Our target was an HTH arsR-type domain-containing protein from Enterococcus, with this sequence: MKNKIVDNNHDPVLQALQAVSDPIRLNILTCLLLDGEKRITSEKYNIVKSTLSHHIKLLKDALLIQEIKIGTAKTYVLNQEYIQQELPGLIELIRFRAGNTTK

The starting binder was a nanobody, numbered here straight along its chain: EVQLVESGGGVVQPGGSLRLSCAASGFTFSFVNSYWYRQAAGIERELIASIFGNGRTLYVDSVKGRFTISRDNSENTMYLQMNSLRAEDTGLYYCAAWVFLRSSRYTPSAKDYWGQGTLVTVSS

The predicted pose of the binder on its target:
Amino acid sequence: MKNKIVDNNHDPVLQALQAVSDPIRLNILTCLLLDGEKRITSEKYNIVKSTLSHHIKLLKDALLIQEIKIGTAKTYVLNQEYIQQELPGLIELIRFRAGNTTK
Amino acid sequence: EVQLVESGGGVVQPGGSLRLSCAASGFTFSFVNSYWYRQAAGIERELIASIFGNGRTLYVDSVKGRFTISRDNSENTMYLQMNSLRAEDTGLYYCAAWVFLRSSRYTPSAKDYWGQGTLVTVSS
């Protein structure tokens, strides 16, 4: 069976809220929303690679982002359908925040 | 039940054009990350084009400028317009989508779904 089962059966909404409750992870999501699919680098956020990997893992585990491979590079993209269906208002909140700070 | 059904493959001369279609049932393409892959004989299946939930598109260099991915949400169909076809474009073309499913009895899950593939042959 190829279904991805959410390993944490406690509360997927709570897991997603915990995943977005961090300045770096929120900025990652904002960049993906505004700029679309992106490679994500530790240099952009002034952190070490292991810290970035931790942030990416939390976002992936919460089903907020998907990793795709293009050639040898890893690219990340929002799981927008999931967010729209299961986290109503989150995309709108991110877009609203971004519209107030950058274009 | 989620299904993806490709059509539009065939035999075409170099420089020709084909339009592939991917009709979906069991989900809607709106906001879904969707993809075209191709597989030439003896080679791993490779991603060639993507259309993301926000409508943005991505192409590998070998098809950029020649292929266009699109979707029509009213017909629940994704397309790949292939222009300026070359012999190296020959292969099986698969559509795919990452789809979240809310189980009626079990925890929610998400996975990639794949069509059966449609054959494109570019030969003189």

Nothing was measured in a laboratory: every structure and every outcome was a computed prediction.

The first trial was Arg56→Lys, in the binder's CDR2 loop. The arginine had hydrogen-bonded to the backbone of target Leu34 and rested against Asp35 and Gly36. With lysine in place, the binder was predicted to bind as before. Lys56 only grazed those residues, which suggested that the arginine's contacts there were worth little. The parent, meaning the best design so far, stayed the same.

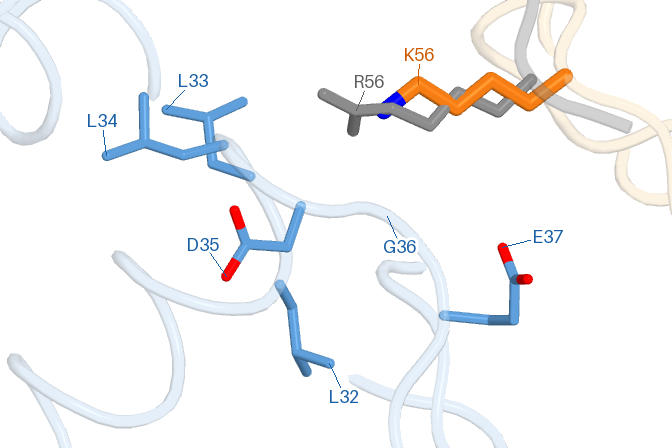
Arg56→Lys beside target Leu34, Asp35 and Gly36, with the old side chain in gray, the new one in orange and the target's residues in blue. These views use one predicted model apiece and draw its polar contacts as dashes; the text follows the consensus of the predictions, so the two can differ.

Next came Ser50→Lys/Thr107→Val/Tyr113→Ile. Ser50 in CDR2 and Tyr113 in CDR3 had no lasting contact with the target, and Thr107 in CDR3 just brushed target Asn9. The predicted grip loosened sharply, and the variant could not be placed reliably on the target. A long, charged lysine may have crowded target Ile68 and Val77, but any of the three mutations could have contributed.

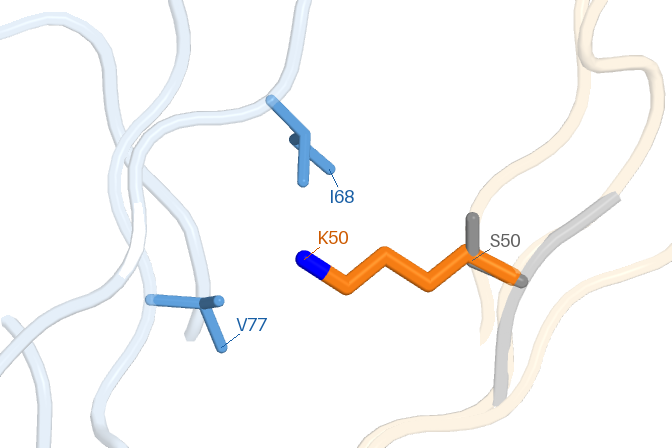
Ser50→Lys near target Ile68 and Val77, with the variant laid onto the parent's pose.

Ser30→Arg changed a CDR1 residue that lay just within reach of target Glu81. Versus the parent, this variant was predicted to be the weaker binder. You might have expected a salt bridge to the glutamate, but Arg30 found no stable partner. With so little contact lost, the cause remained unclear.

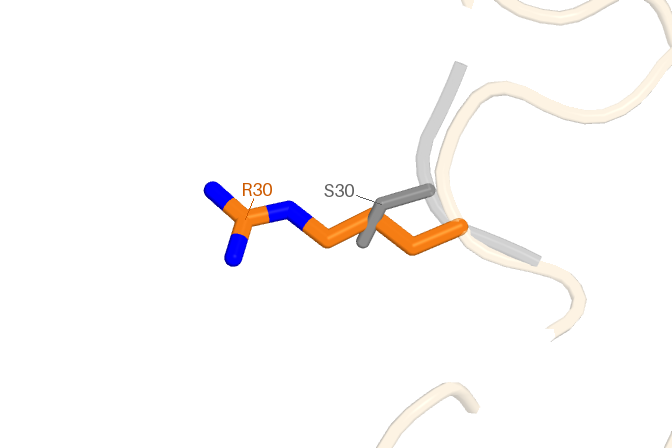
Ser30→Arg, with no target residue close enough to be drawn.

Asn33→Asp/Asn54→Leu replaced two asparagines. In CDR1, Asn33 had hydrogen-bonded to target Gln66 and the backbone of Leu78 while leaning on Val77. In CDR2, Asn54 had bonded through its own backbone to target Gln80. Relative to the parent, the pair made a far poorer predicted binder, with no trustworthy bound arrangement. Aspartate lacks the amide that donates a hydrogen bond to a backbone carbonyl, a plausible cause, although the leucine's share could not be separated out.

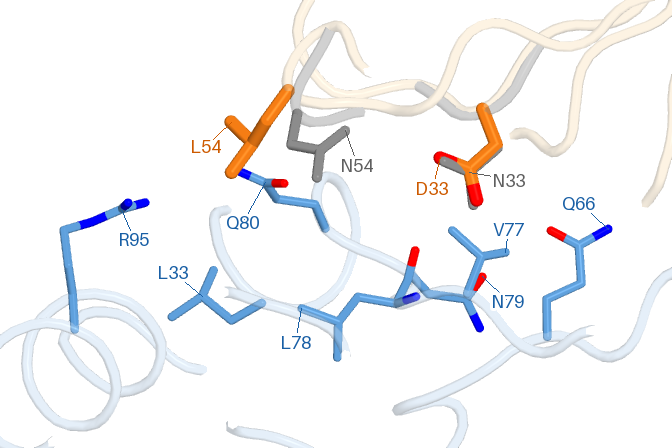
Asn33→Asp/Asn54→Leu near target Gln66, Val77, Leu78 and Gln80, with the variant laid onto the parent's pose.

Then came Leu58→Val/Arg105→Leu/Asp112→Asn. Leu58 in CDR2 had sat against target Glu37 and Ile70. In CDR3, Arg105 had no regular partner, and Asp112 skimmed target Gln66. Once these mutations were in, the binder was predicted to bind more tightly, and it became the parent.

Val58 kept the leucine's contacts, while neither Leu105 nor Asn112 held on to the target. Elsewhere, binder Leu47 met target Ile68 and binder Ala110 met target Leu63, though binder Phe31 slipped off target Gln80. A small resettling of the interface may have helped, as may removing a negative charge near an acidic surface, but no single mutation could take the credit.

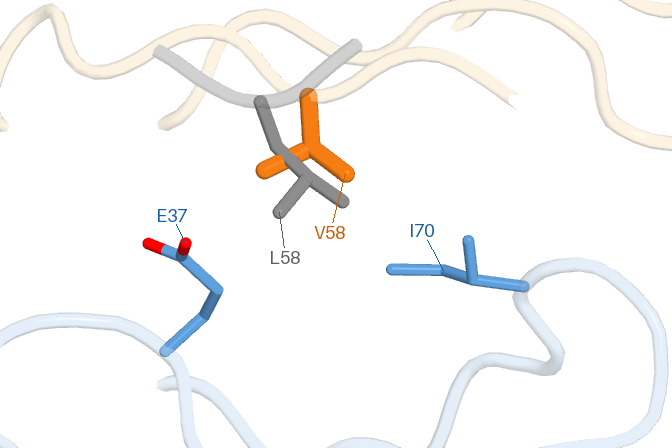
Leu58→Val beside target Glu37 and Ile70.

Asn54→Ser altered a CDR2 residue that, in this parent, only brushed target Gln80. The modelled grip neither tightened nor loosened, so the mutation was not kept. Ser54 made a backbone hydrogen bond to Gln80 and binder Phe31 returned to that same residue, while binder Ala110 left target Leu63. Since any residue offers a backbone, the choice between these small polar side chains probably mattered little.

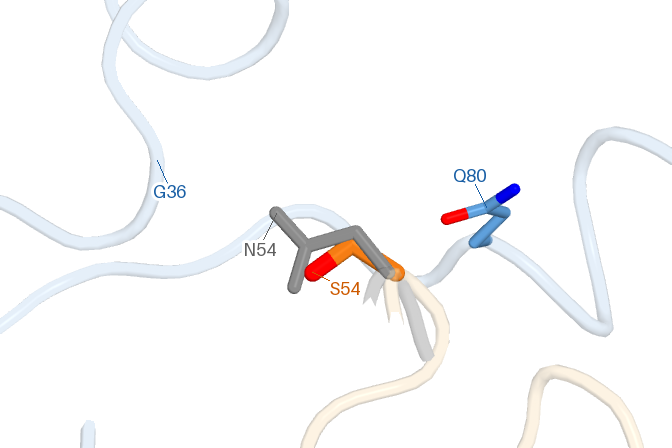
Asn54→Ser with target Gly36 and Gln80.

Phe31→His/Phe52→Arg exchanged two phenylalanines. Phe31 in CDR1 had lain against target Glu81 and Gln84, with a backbone-to-backbone hydrogen bond to Glu81. Phe52 in CDR2 had covered target Glu37, Ile68 and Val77. Against the parent, the variant was expected to be much the weaker binder, and no dependable pose emerged. Polar or charged groups were probably poor substitutes for the nonpolar rings, though this trial could not divide the blame.

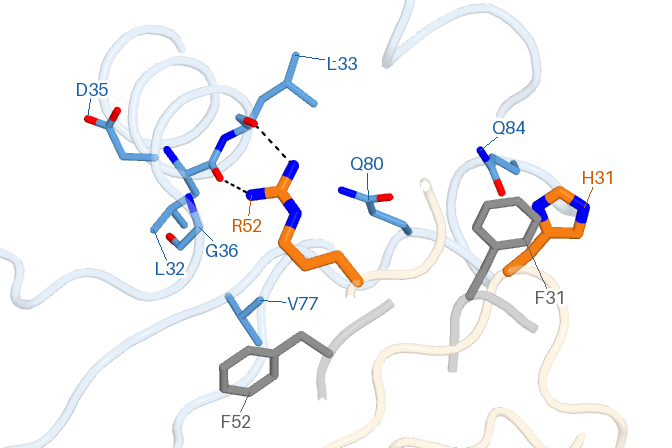
Phe31→His/Phe52→Arg with target residues including Asp35, Val77, Gln80 and Gln84.

Phe31→Gln changed only the ring lying along target Glu81 and Gln84. On its own, this made the nanobody a far poorer binder in the prediction, again without a well-defined place on the target. A flexible polar amide apparently could not stand in for a broad, flat surface against this target helix.

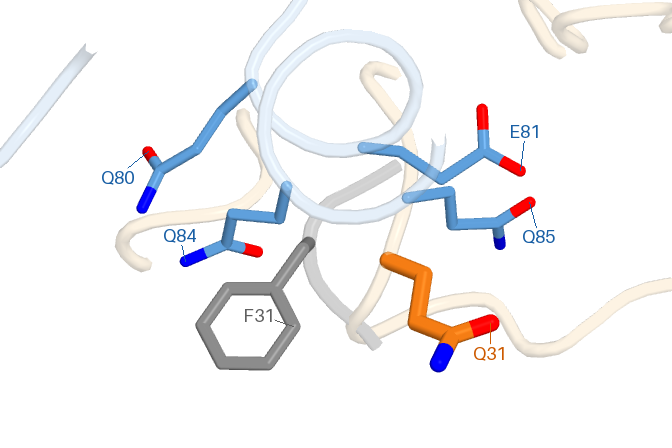
Phe31→Gln near target Gln80, Glu81, Gln84 and Gln85, with the variant laid onto the parent's pose.

Asn33→Tyr replaced the CDR1 asparagine that, in this parent, touched target Val77 and hydrogen-bonded to the backbone of Leu78. With tyrosine there, the binder was predicted to bind far more loosely. The pose was too uncertain to read contacts from, but the large ring probably could not fit where the short amide had reached the target's backbone.

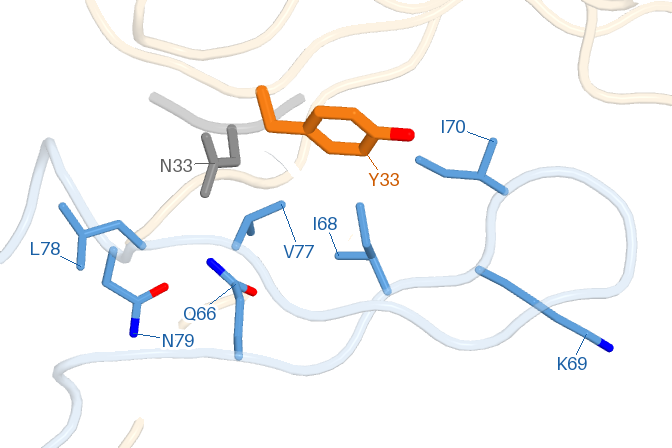
Asn33→Tyr among target Gln66, Ile68, Val77 and Leu78.

Trp98→Phe took us to CDR3, where the tryptophan had rested on target Gln66. The computed grip tightened, and this variant became the parent. Phe98 touched both Gln66 and Asn79 of the target, and binder Phe100 gained packing against target Glu81, although binder Ala110 lost target Leu63. The smaller ring may have let the loop settle more snugly.

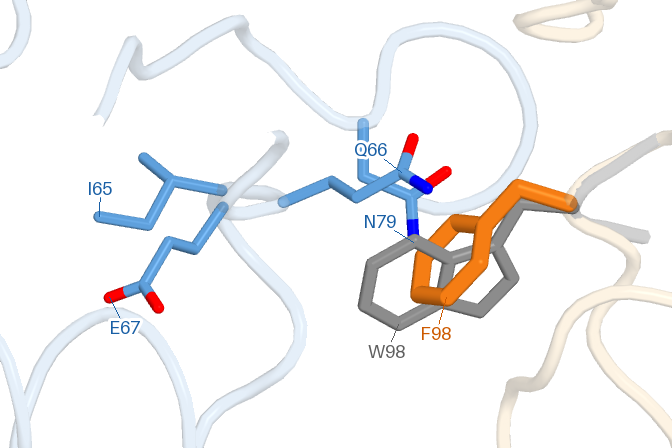
Trp98→Phe beside target Gln66 and Asn79.

Phe52→Asn/Arg56→Tyr returned to CDR2. Phe52 still covered target Glu37, Ile68 and Val77, and Arg56 by now formed a salt bridge with Glu37. Versus the parent, this was predicted to be by far the weaker binder.

Asn52 reached only Val77, while Tyr56 lay along target Leu34, Asp35 and Gly36 and bonded to the Leu34 backbone. New hydrogen bonds appeared, including one from binder Ser50 to target Glu37, but CDR3 lost contacts with target Glu81 and Gln66. Uncovering the hydrophobic Ile68 was a likely cost, possibly compounded by the missing salt bridge.

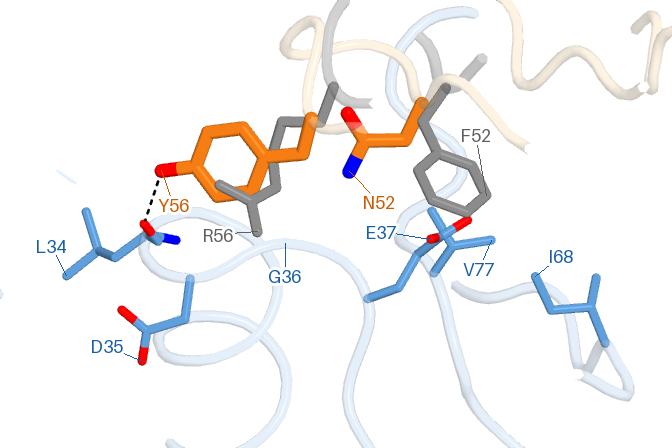
Phe52→Asn/Arg56→Tyr with target Leu34, Glu37, Ile68 and Val77.

Phe52→Asp changed that same ring over target Glu37, Ile68 and Val77, this time alone. Relative to the parent, it gave a far poorer predicted binder. Asp52 retained only Val77, binder Arg56 lost its salt bridge, and binder Phe100 lost its packing on target Glu81. Gains such as the bond from binder Ser50 to target Glu37 did not compensate. The patch formed by Ile68 and Val77 seemed to need a hydrophobic cover, which fitted the variants carrying arginine and asparagine too. A carboxylate near Glu37 may have added repulsion.

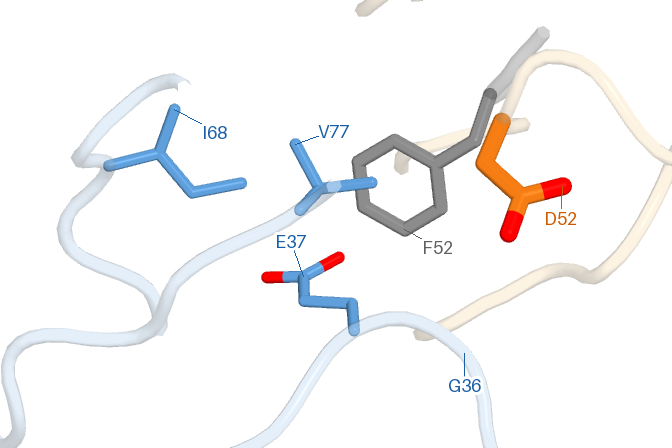
Phe52→Asp with target Gly36, Glu37, Ile68 and Val77.

Leu101→Arg/Tyr106→Phe involved two CDR3 residues. Leu101 had no persistent contact, and Tyr106 merely grazed target His10. Once both were changed, the binder was predicted to bind more tightly, and the pair was carried forward. Neither new side chain engaged the target steadily, and the only gain was binder Asn33 settling against target Val77. Extra positive charge might have suited this acidic face, but the contacts did not explain the result.

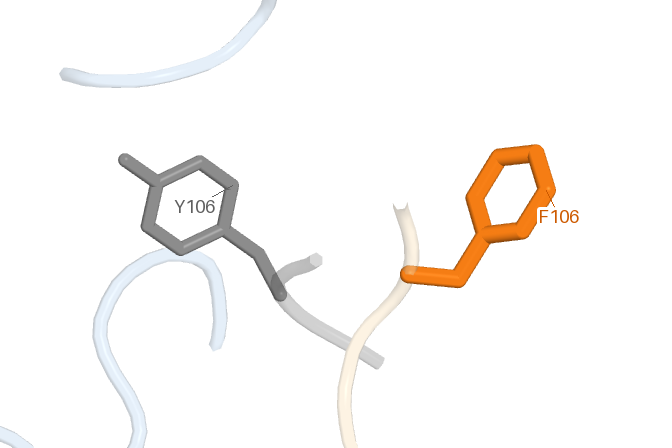
Tyr106→Phe, with the earlier binder laid onto the new pose and no target residue close enough to be drawn.

Phe31→Asn revisited the CDR1 ring, which now spanned target Gln80, Glu81 and Gln84. The predicted grip loosened greatly. Asn31 kept the backbone bond to Glu81 and even added a hydrogen bond to Gln84, but the ring's packing was gone. Binder Asn33 also left target Val77, and binder Arg56 lost its bridge to target Glu37. As with glutamine, an amide seemed a poor trade for an aromatic surface.

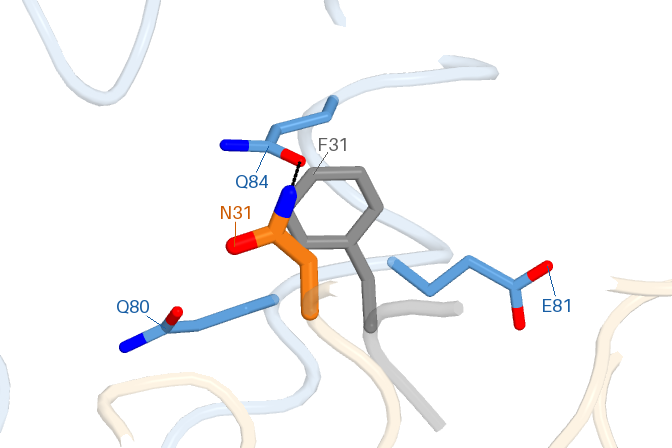
Phe31→Asn beside target Gln80, Glu81 and Gln84.

Arg102→His changed the CDR3 residue that formed a salt bridge with target Glu86. Compared with the parent, the variant was predicted to be an equally good binder, and arginine stayed. His102 made only glancing contact with Glu86. The bridge therefore seemed to add little, as often happens when water competes for charged groups.

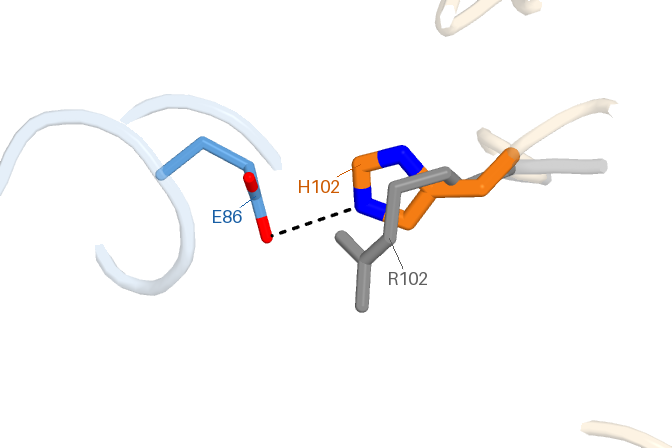
Arg102→His beside target Glu86.

Phe31→Gly removed the side chain that lay across target Gln80, Glu81 and Gln84. This made the nanobody a poorer predicted binder than the parent, though the drop was smaller than with asparagine. Gly31 kept only the backbone bond to Glu81. Binder Asn54 lost its bond to target Gln80, while binder Arg56 gained packing on target Glu37. Losing the ring probably cost something in every variant here, and the amides may have paid an extra price for shedding water or fitting awkwardly.

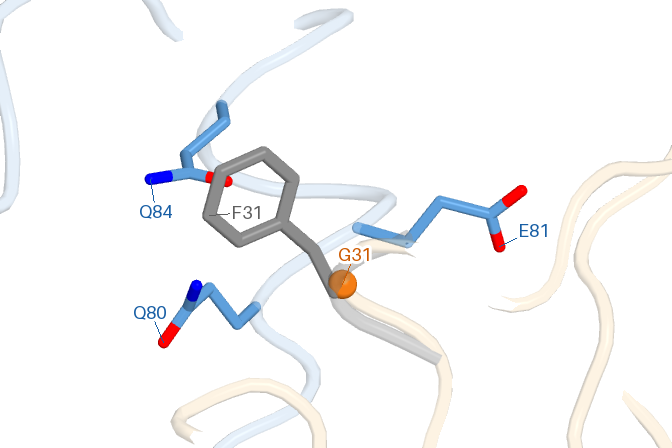
Phe31→Gly beside target Gln80, Glu81 and Gln84.

Phe98→Tyr added a hydroxyl to the CDR3 ring resting on target Gln66 and Asn79. The computed grip was essentially unchanged, and the parent kept its phenylalanine. Tyr98 touched the same residues, suggesting that a single ring suited this site with or without the hydroxyl.

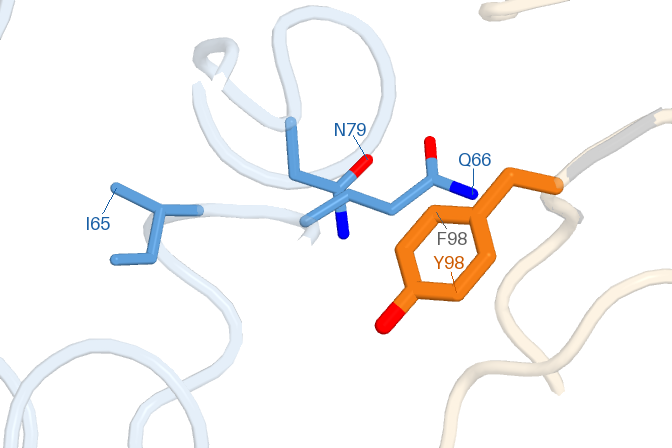
Phe98→Tyr with target Ile65, Gln66 and Asn79.

The best design overall thus carried Leu58→Val/Trp98→Phe/Leu101→Arg/Arg105→Leu/Tyr106→Phe/Asp112→Asn. It was predicted to bind far better than the starting nanobody, with a confidently modelled interface.

This was its sequence: EVQLVESGGGVVQPGGSLRLSCAASGFTFSFVNSYWYRQAAGIERELIASIFGNGRTVYVDSVKGRFTISRDNSENTMYLQMNSLRAEDTGLYYCAAFVFRRSSLFTPSAKNYWGQGTLVTVSS

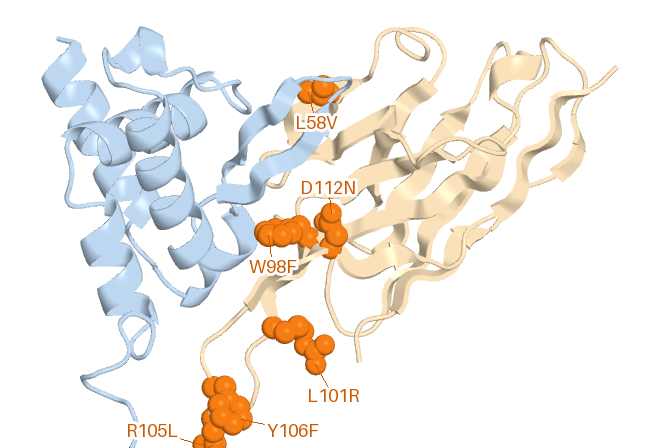
The whole final complex, with the target in pale blue, the binder in pale orange and the side chains that differ from the start as orange spheres.

So what did this target want from a binder? Above all, the predictions favored aromatic rings at two binder positions: Phe31 against the target helix bearing Gln80, Glu81 and Gln84, and Phe52 over the target's strand residues Ile68 and Val77. They also favored a small amide at binder position 33, able to hydrogen-bond to target Gln66 and the Leu78 backbone. At binder position 98, against target Gln66 and Asn79, phenylalanine did better than tryptophan, and tyrosine served about as well as phenylalanine.

CDR3 supplied more of the final modelled interface. Its Phe100 lay against target Glu81, Tyr82, Gln85 and Glu86, its Pro108 sat on target Pro12, Leu63 and Tyr82, and its Asn112 bonded to target Gln66, as did Tyr35 of CDR1. None of those four was tested alone. The predictions tolerated modest polar swaps at binder positions 54, 56 and 102, and rewarded a pair of CDR3 mutations that made no steady contact at all.

What they disfavored was a polar or charged replacement for Phe31 or Phe52, glycine at binder position 31, a bulky ring at 33 and arginine at 30. Aspartate at 33 and lysine at 50 were suspect too, though seen only alongside other mutations. On this surface, the predictions favored keeping well-fitted aromatic packing over trading it for new hydrogen bonds.